Q: The target is a bacterial type II toxin-antitoxin system RelE/ParE family toxin: MEFIEFSHFAKNLSLLGDDDEYLDLQLHLMERPESGAVIPGSGGLRKLRWAGSGRGKRGGLRLIYYYVTAEGQILLLHLYAKNEMEDLDSQMTRQLKQLVTEHLV

The starting minibinder is: MLSFEEILDLMESVFSQFKGKDVEEAFRRLSKSEKRQVVEALLKFMDFRRKRRRLESPEERRELDEMYERVDRLMREVRKALRQ

Co-folded model of the target and the binder:
Amino acid sequence: MEFIEFSHFAKNLSLLGDDDEYLDLQLHLMERPESGAVIPGSGGLRKLRWAGSGRGKRGGLRLIYYYVTAEGQILLLHLYAKNEMEDLDSQMTRQLKQLVTEHLV
Amino acid sequence: MLSFEEILDLMESVFSQFKGKDVEEAFRRLSKSEKRQVVEALLKFMDFRRKRRRLESPEERRELDEMYERVDRLMREVRKALRQ
Repeated sequence: MEFIEFSHFAKNLSLLGDDDEYLDLQLHLMERPESGAVIPGSGGLRKLRWAGSGRGKRGGLRLIYYYVTAEGQILLLHLYAKNEMEDLDSQMTRQLKQLVTEHLV
Repeated sequence: MLSFEEILDLMESVFSQFKGKDVEEAFRRLSKSEKRQVVEALLKFMDFRRKRRRLESPEERRELDEMYERVDRLMREVRKALRQ
């Protein structure tokens, strides 16, 4: 499984706390690549609710990703805290969908 | 791309590292770089298994399935350590 970090994910990677939490996220997605719910109307973007570190106060992270089934790739598109954003807005959804389209070409 | 033998050898090397130990405790004591190396090996095996599933002979499939069971048990303990 290849993980490809896009800018909105990379900018917010520190929300995961430490390297151990990111390693656990990677293992989770390797084992359950379809665990995130498909966002309706997004062309296949998935949203995964990720509990924060058991040591941290940060709860409720949201990962937006795309699973490239044929290639076994996970496109890590966006990461944000629930408190910062209740739902992914339509403009961001369109931007992320475009990034996926460009990656697949 | 690792060969079939290379991926099995990689996993046996990882298992040897934890043989006779409490996996969760041993993994937690690893350095950041060593933890990343173990996780990368697990990811490589899972990727290899996913990509090769359609090309495997019956014998290779049996060997990969047996190895997967061992890898799955190790991965569960590693994930416990990563969460604690």

A: All structures and binding effects here are computed rather than measured, so experiments could show something different.

Q: What happens when the binder takes p.Arg36Met, p.Arg79Tyr, p.Leu82Ile and p.Arg83Gln together?

A: Computed binding goes down sharply. In the baseline, Arg36 on binder helix 3 forms a salt bridge with target Asp19. On helix 4, Arg79 pairs with target Asp24 and Glu31, Arg83 also pairs with Asp24, and Leu82 rests against Asp20, Leu23 and Asp24. The variant has no reliable placement. Removing positive charge opposite an acidic helix may hurt, but no edit can be singled out.

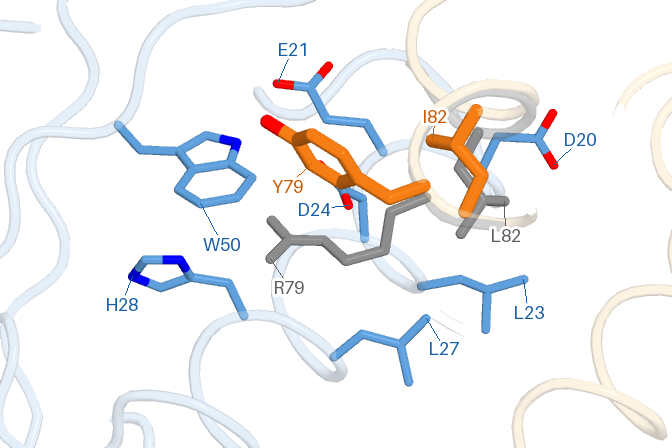
Edits p.Arg79Tyr and p.Leu82Ile are overlaid on the baseline pose near target Asp24, Leu27 and His28, with old side chains gray, new ones orange and target residues blue. The close-ups each come from a single predicted structure, whose polar contacts are dashed; the text goes by what most predictions agree on, which may be fewer bonds.

Q: What about p.Met46Glu, in binder helix 3?

A: It is predicted to weaken binding greatly. Met46 lies against target Met30, and with glutamate the model settles on no dependable pose. A carboxylate is probably costly to bury against that nonpolar side chain.

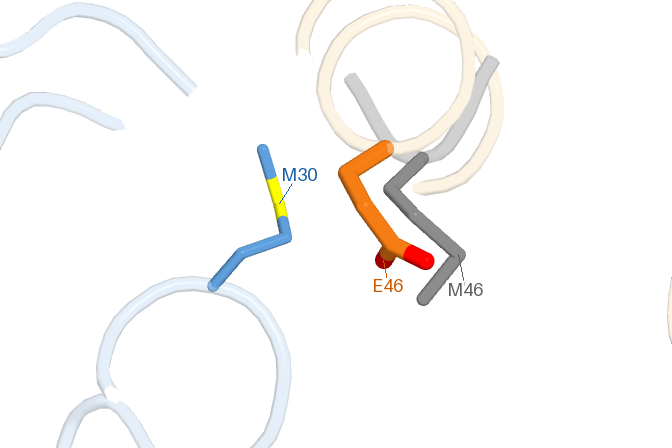
Edit p.Met46Glu is overlaid on the baseline pose beside target Met30.

Q: How does p.Arg83Leu fare alone?

A: Computed binding falls a long way. Arg83's salt bridge to target Asp24 disappears, and leucine finds no lasting partner. The binder also shifts: its Lys32 loses the bridge to target Asp19, and its Met75 leaves target Leu27 and Glu31. A polar link to Asp24 seems to help hold the whole arrangement.

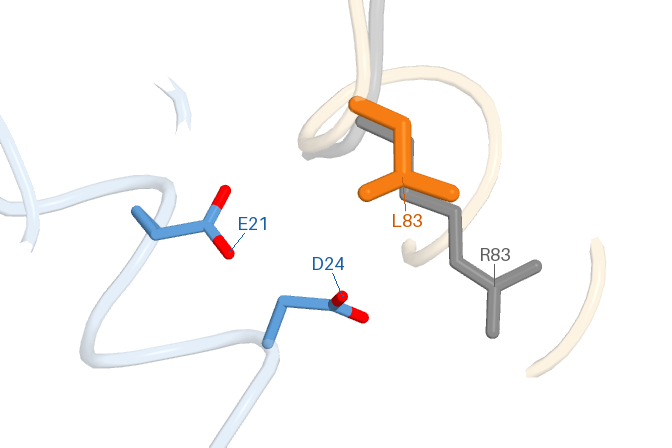
Edit p.Arg83Leu is shown with target Glu21 and Asp24.

Q: What comes of p.Lys35Phe, p.Leu42Phe, p.Asp72Glu and p.Leu82Met?

A: A large loss of binding is predicted, with no trustworthy pose. In the baseline, binder Lys35 pairs with target Asp20, Leu42 touches target Leu27, and Asp72 sits near the like-charged target Glu31. The edits remove Lys35's charge, enlarge position 42, keep the negative charge at 72 and reshape 82. Their separate effects are unknown.

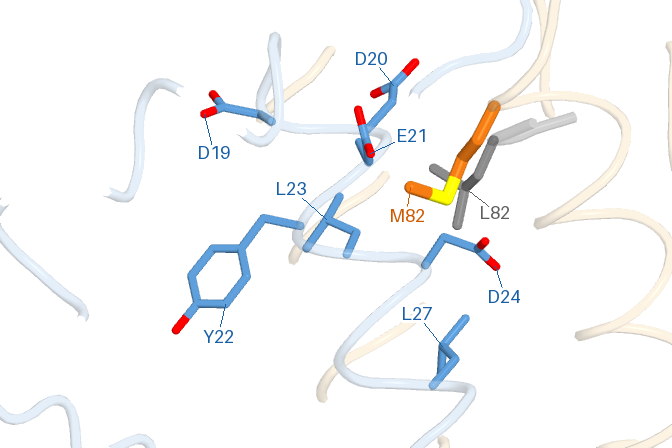
Edit p.Leu82Met is overlaid on the baseline pose near target Asp20, Leu23 and Asp24.

Q: And p.Leu42Phe with p.Arg50Gln, p.Leu82Gln and p.Arg83Glu?

A: Computed binding drops steeply, and the binder's position becomes uncertain. Baseline Arg50, on helix 3, hydrogen-bonds to target Tyr67 and the backbone of target Met30. Besides shortening that side chain, the variant alters both leucines and puts an acid where Arg83 meets target Asp24. Repulsion there is plausible, though not isolated.

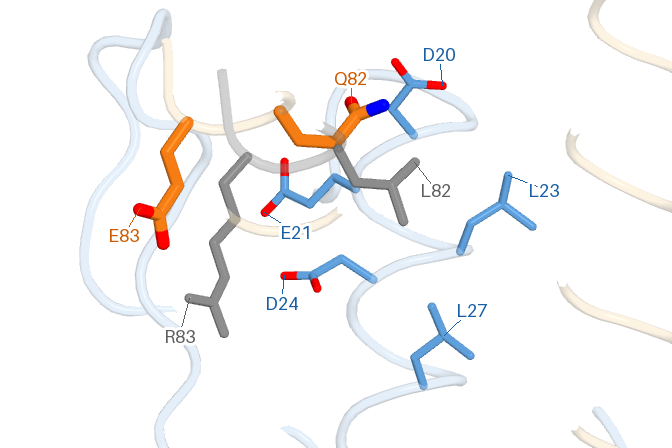
Edits p.Leu82Gln and p.Arg83Glu are overlaid on the baseline pose near target Asp20, Leu23 and Asp24.

Q: What does p.Asp72Leu do, on binder helix 4?

A: Computed binding stays about level. The edit removes the negative charge near target Glu31, but leucine makes no persistent contact. That repulsion apparently costs little, and the baseline stays.

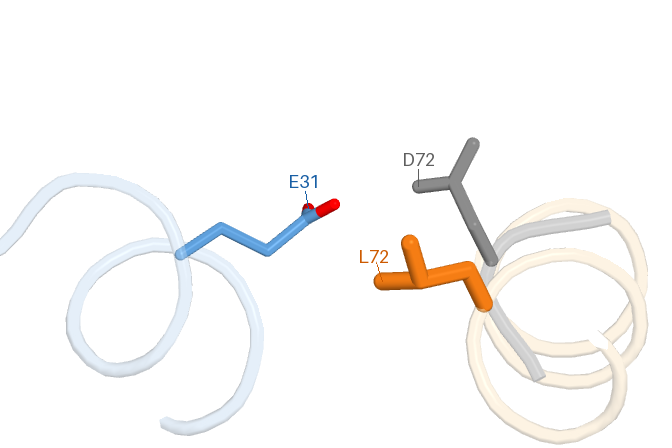
Edit p.Asp72Leu is shown with target Glu31.

Q: And p.Arg76Met, on the same helix?

A: Predicted binding is essentially unchanged. Neither arginine nor methionine consistently touches the target in this design, so the edit is not kept.

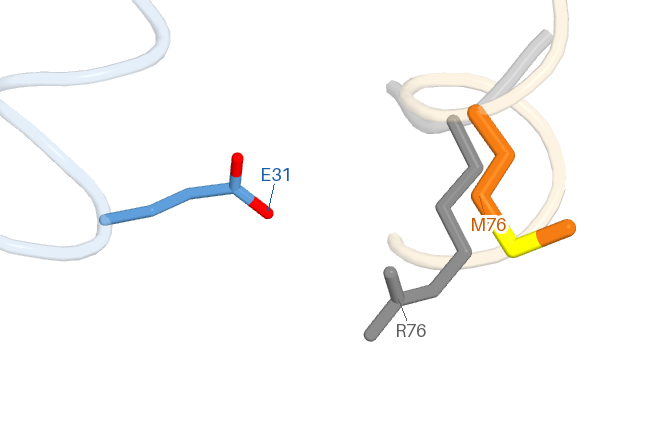
Edit p.Arg76Met is shown with target Glu31.

Q: What is the effect of p.Asp47Leu, in binder helix 3?

A: It is predicted to strengthen binding greatly. Asp47 touches target Met1 and hydrogen-bonds to its backbone, whereas leucine nestles against Gly72 in a target strand. Binder Asp72 also no longer sits close to target Glu31. Glycine leaves room for a bulky neighbor, and a nonpolar side chain is easier to bury than an acid, which may outweigh the lost bond. This variant becomes the baseline.

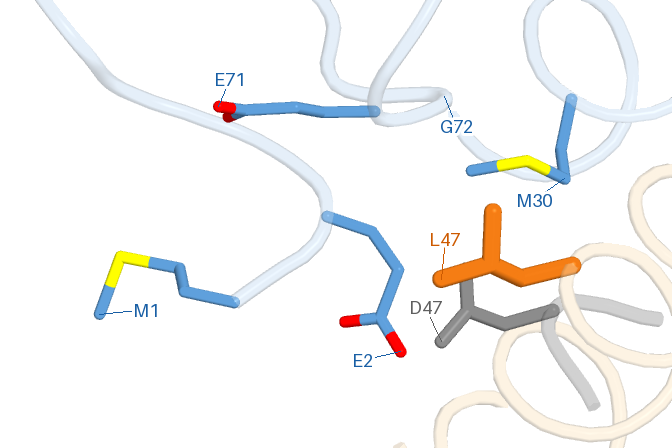
Edit p.Asp47Leu is shown with target Met1, Glu71 and Gly72.

Q: How about p.Lys35Leu, p.Leu43Phe, p.Arg50Lys and p.Leu82Arg on that baseline?

A: Computed binding goes far down, leaving no credible pose. Binder Leu43 is surrounded by target Glu2, Phe3, Gln26, Leu27 and Met30, so a rigid ring might crowd the site. However, the variant also removes the charge facing target Asp20, changes Arg50's hydrogen-bonding group and brings a charge to Leu82's place by target Leu23.

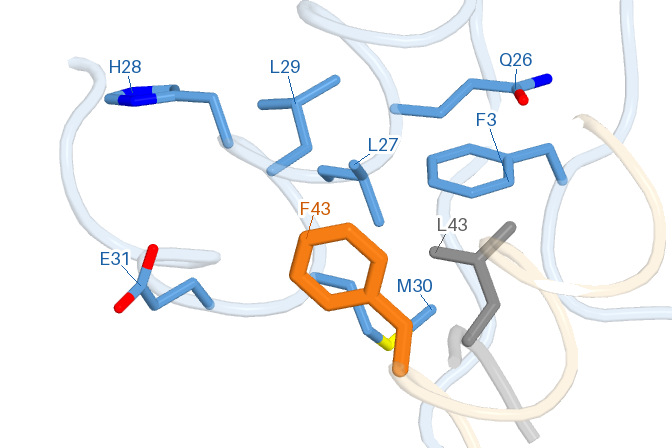
Edit p.Leu43Phe is overlaid on the baseline pose among target Phe3, Gln26, Leu27 and Met30.

Q: What about p.Arg36Tyr, p.Arg50Ser, p.Arg79Met and p.Gln84Pro?

A: The set is predicted to weaken binding severely, and its placement is unresolved. In this baseline, binder Arg36 only grazes target Leu23, and Gln84 has no regular partner. Likelier causes are serine's short reach at 50 and methionine's inability to replace Arg79's salt bridges to target Asp24 and Glu31, though neither is tested alone.

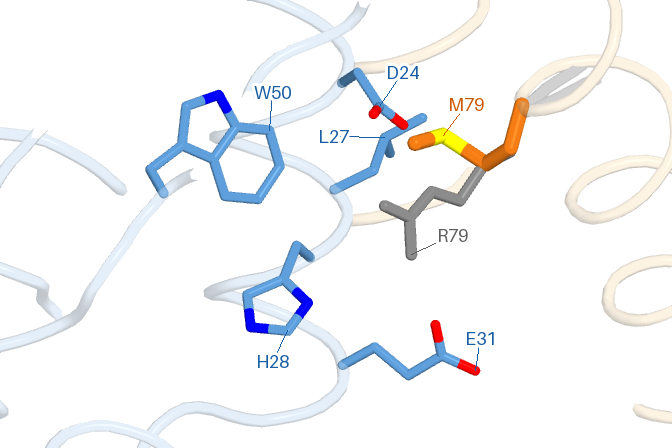
Edit p.Arg79Met is overlaid on the baseline pose near target Asp24, Leu27, His28 and Glu31.

Q: What follows from p.Met46Ile, p.Arg50Asp, p.Lys51Asn and p.Leu82Met?

A: Predicted binding is much weaker, without a well-defined pose. Baseline Met46 contacts target Leu27, Met30 and Glu31, and Lys51 leans on target Glu71. Aspartate cannot donate hydrogen bonds as Arg50 does, and the edits at 46 and 82 alter nonpolar shapes. Any of these could contribute.

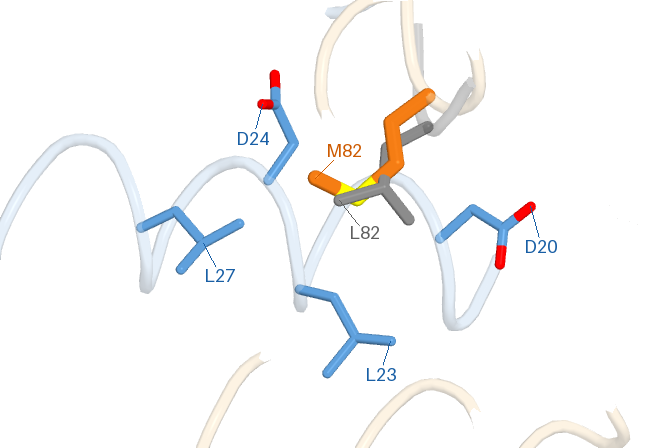
Edit p.Leu82Met is overlaid on the baseline pose near target Asp20, Leu23, Asp24 and Leu27.

Q: And p.Ser3Thr, p.Ile7Val, p.Met46Glu and p.Arg52Gln?

A: Computed binding goes down heavily, and no convincing pose emerges. Binder Ser3, Ile7 and Arg52 have no stable contact with the target. The main suspect is glutamate replacing Met46 beside target Leu27, Met30 and Glu31, since that edit alone has a similar effect on the starting design.

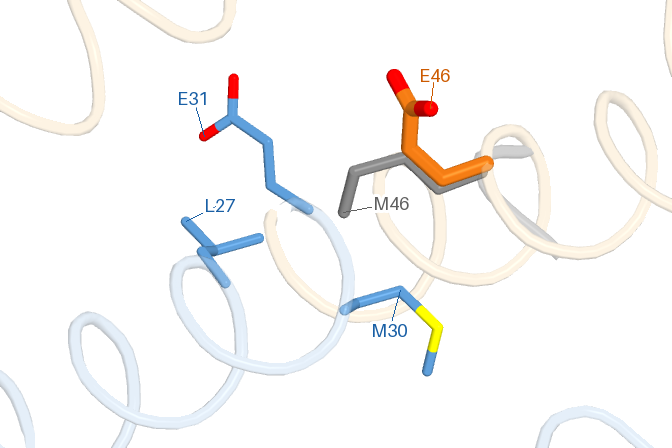
Edit p.Met46Glu is overlaid on the baseline pose beside target Leu27, Met30 and Glu31.

Q: What does p.Leu82Ile do by itself?

A: It is predicted to weaken binding drastically. Leu82 fits against target Asp20, Leu23 and Asp24, while the isoleucine variant cannot be placed reliably. Isoleucine branches closer to the backbone and favors helices less, so shape may matter here beyond hydrophobicity. The contacts do not explain so large an effect.

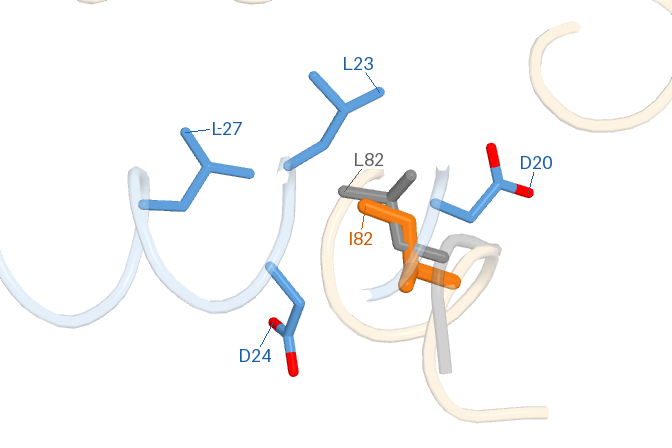
Edit p.Leu82Ile is shown with target Asp20, Leu23, Asp24 and Leu27.

Q: How do p.Leu43Met, p.Arg50His, p.Arg53Tyr and p.Asp72Leu fare together?

A: Computed binding goes up. Binder Met43 keeps Leu43's contacts with target Phe3, Gln26 and Met30, gives up Glu2 and Leu27, and forms a backbone-to-backbone hydrogen bond with target Met1. His50 trades Arg50's bonds to target Met30 and Tyr67 for bonds to the backbone of Thr69 and Gly72, and also lies against Gly72. Tyr53, like the arginine before it, does not engage the target, and Leu72 just brushes target Glu31.

Elsewhere, binder Leu47 reaches target Met1, Lys51 forms a salt bridge with target Glu71, and Met75 meets target Met30, while Arg79 loses its bridge to target Glu31. A better fit around target Met1 and Gly72 may explain the gain, but no single edit can take the credit. All four carry into the new baseline.

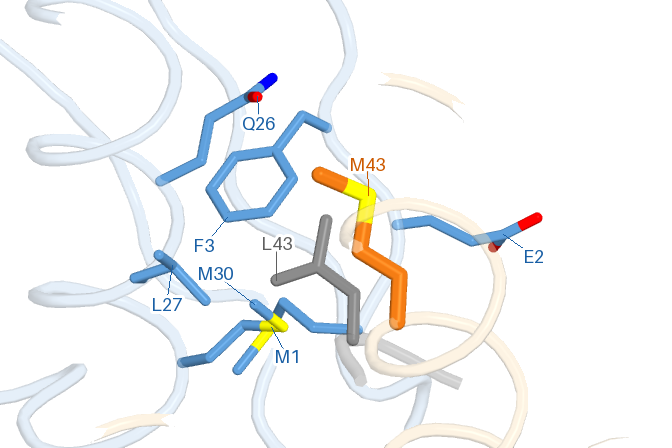
Edit p.Leu43Met is shown with target Met1, Phe3, Gln26 and Met30.

Q: What about p.Gln84Leu, at the binder's C-terminus?

A: Computed binding hardly moves. Leucine touches Arg55 in a target loop, where glutamine has no lasting contact. This peripheral contact seems to add little, and the baseline stays.

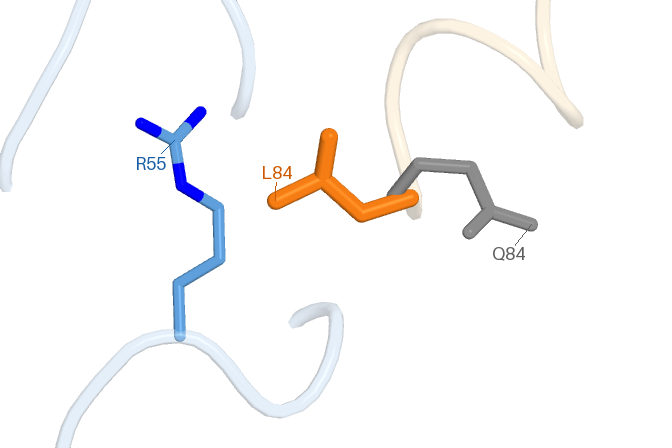
Edit p.Gln84Leu is shown with target Arg55.

Q: And p.Arg83Trp?

A: Binding is predicted to hold about steady, so the edit is not kept. Arg83 forms a salt bridge with target Asp24 and touches target Ser53. Tryptophan instead lies against Asp24 and hydrogen-bonds to it. Leucine cannot make that bond, which suggests that a well-placed donor matters more than charge here, although the leucine variant comes from an earlier baseline.

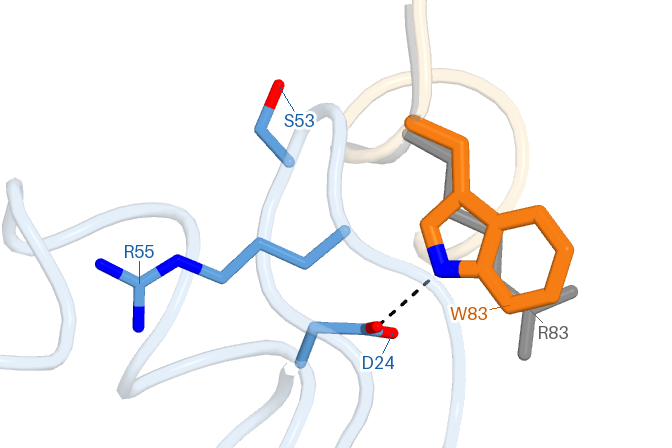
Edit p.Arg83Trp is shown with target Asp24, Ser53 and Arg55.

Q: What happens with p.Lys35Glu?

A: Computed binding plunges, and the pose is no longer dependable. Binder Lys35 forms a salt bridge with target Asp20, so reversing its charge probably turns attraction into repulsion.

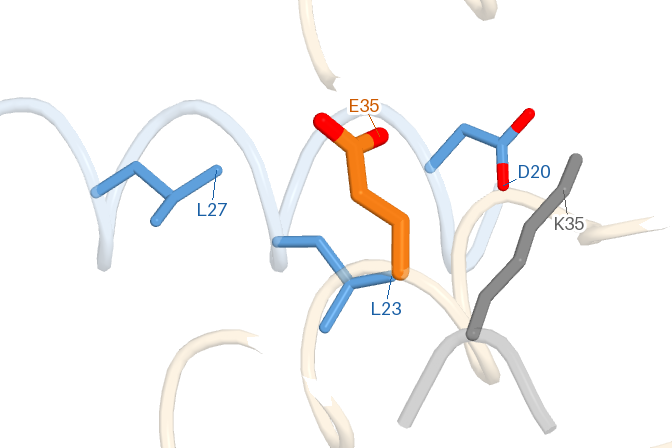
Edit p.Lys35Glu is overlaid on the baseline pose near target Asp20, Leu23 and Leu27.

Q: Which design comes out best overall?

A: The one carrying p.Leu43Met, p.Asp47Leu, p.Arg50His, p.Arg53Tyr and p.Asp72Leu. Its interface is modelled with confidence, and its predicted binding is far stronger than the starting design's.

Its sequence is: MLSFEEILDLMESVFSQFKGKDVEEAFRRLSKSEKRQVVEALMKFMLFRHKRYRLESPEERRELDEMYERVLRLMREVRKALRQ

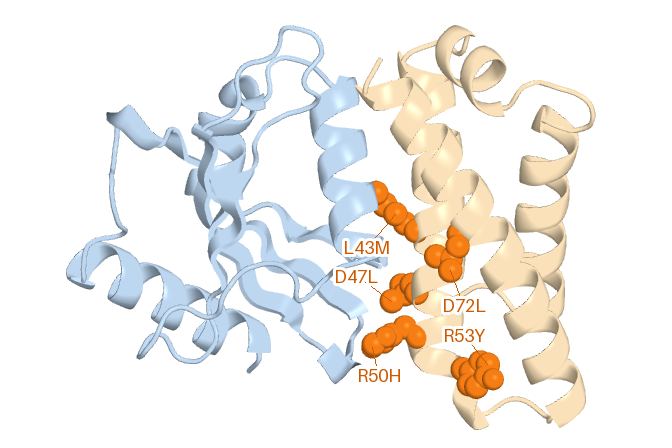
The final complex shows the target in pale blue and the binder in pale orange, with side chains that differ from the start as orange spheres.

Q: What does this target want from a binder?

A: The predictions favor a nonpolar center flanked by partners for the target's acids. Binder Val39, Met43, Met46, Met75, Val78 and Leu82 cover a patch that includes target Phe3, Leu23, Leu27 and Met30. Around it, binder Lys35 pairs with target Asp20, Arg79 and Arg83 with Asp24, Arg76 with Glu31, and Lys51 with Glu71. Position 83 also tolerates tryptophan as a hydrogen-bond donor.

Near target Met1 and Gly72, leucine at binder position 47 gives the clearest predicted gain. Histidine at 50, bonding to the target backbone, and methionine at 43 are supported only as part of a group.

The predictions argue against acids at binder positions 35, 46 and 47, against leucine at 83, and against replacing Leu82, even with a residue as similar as isoleucine.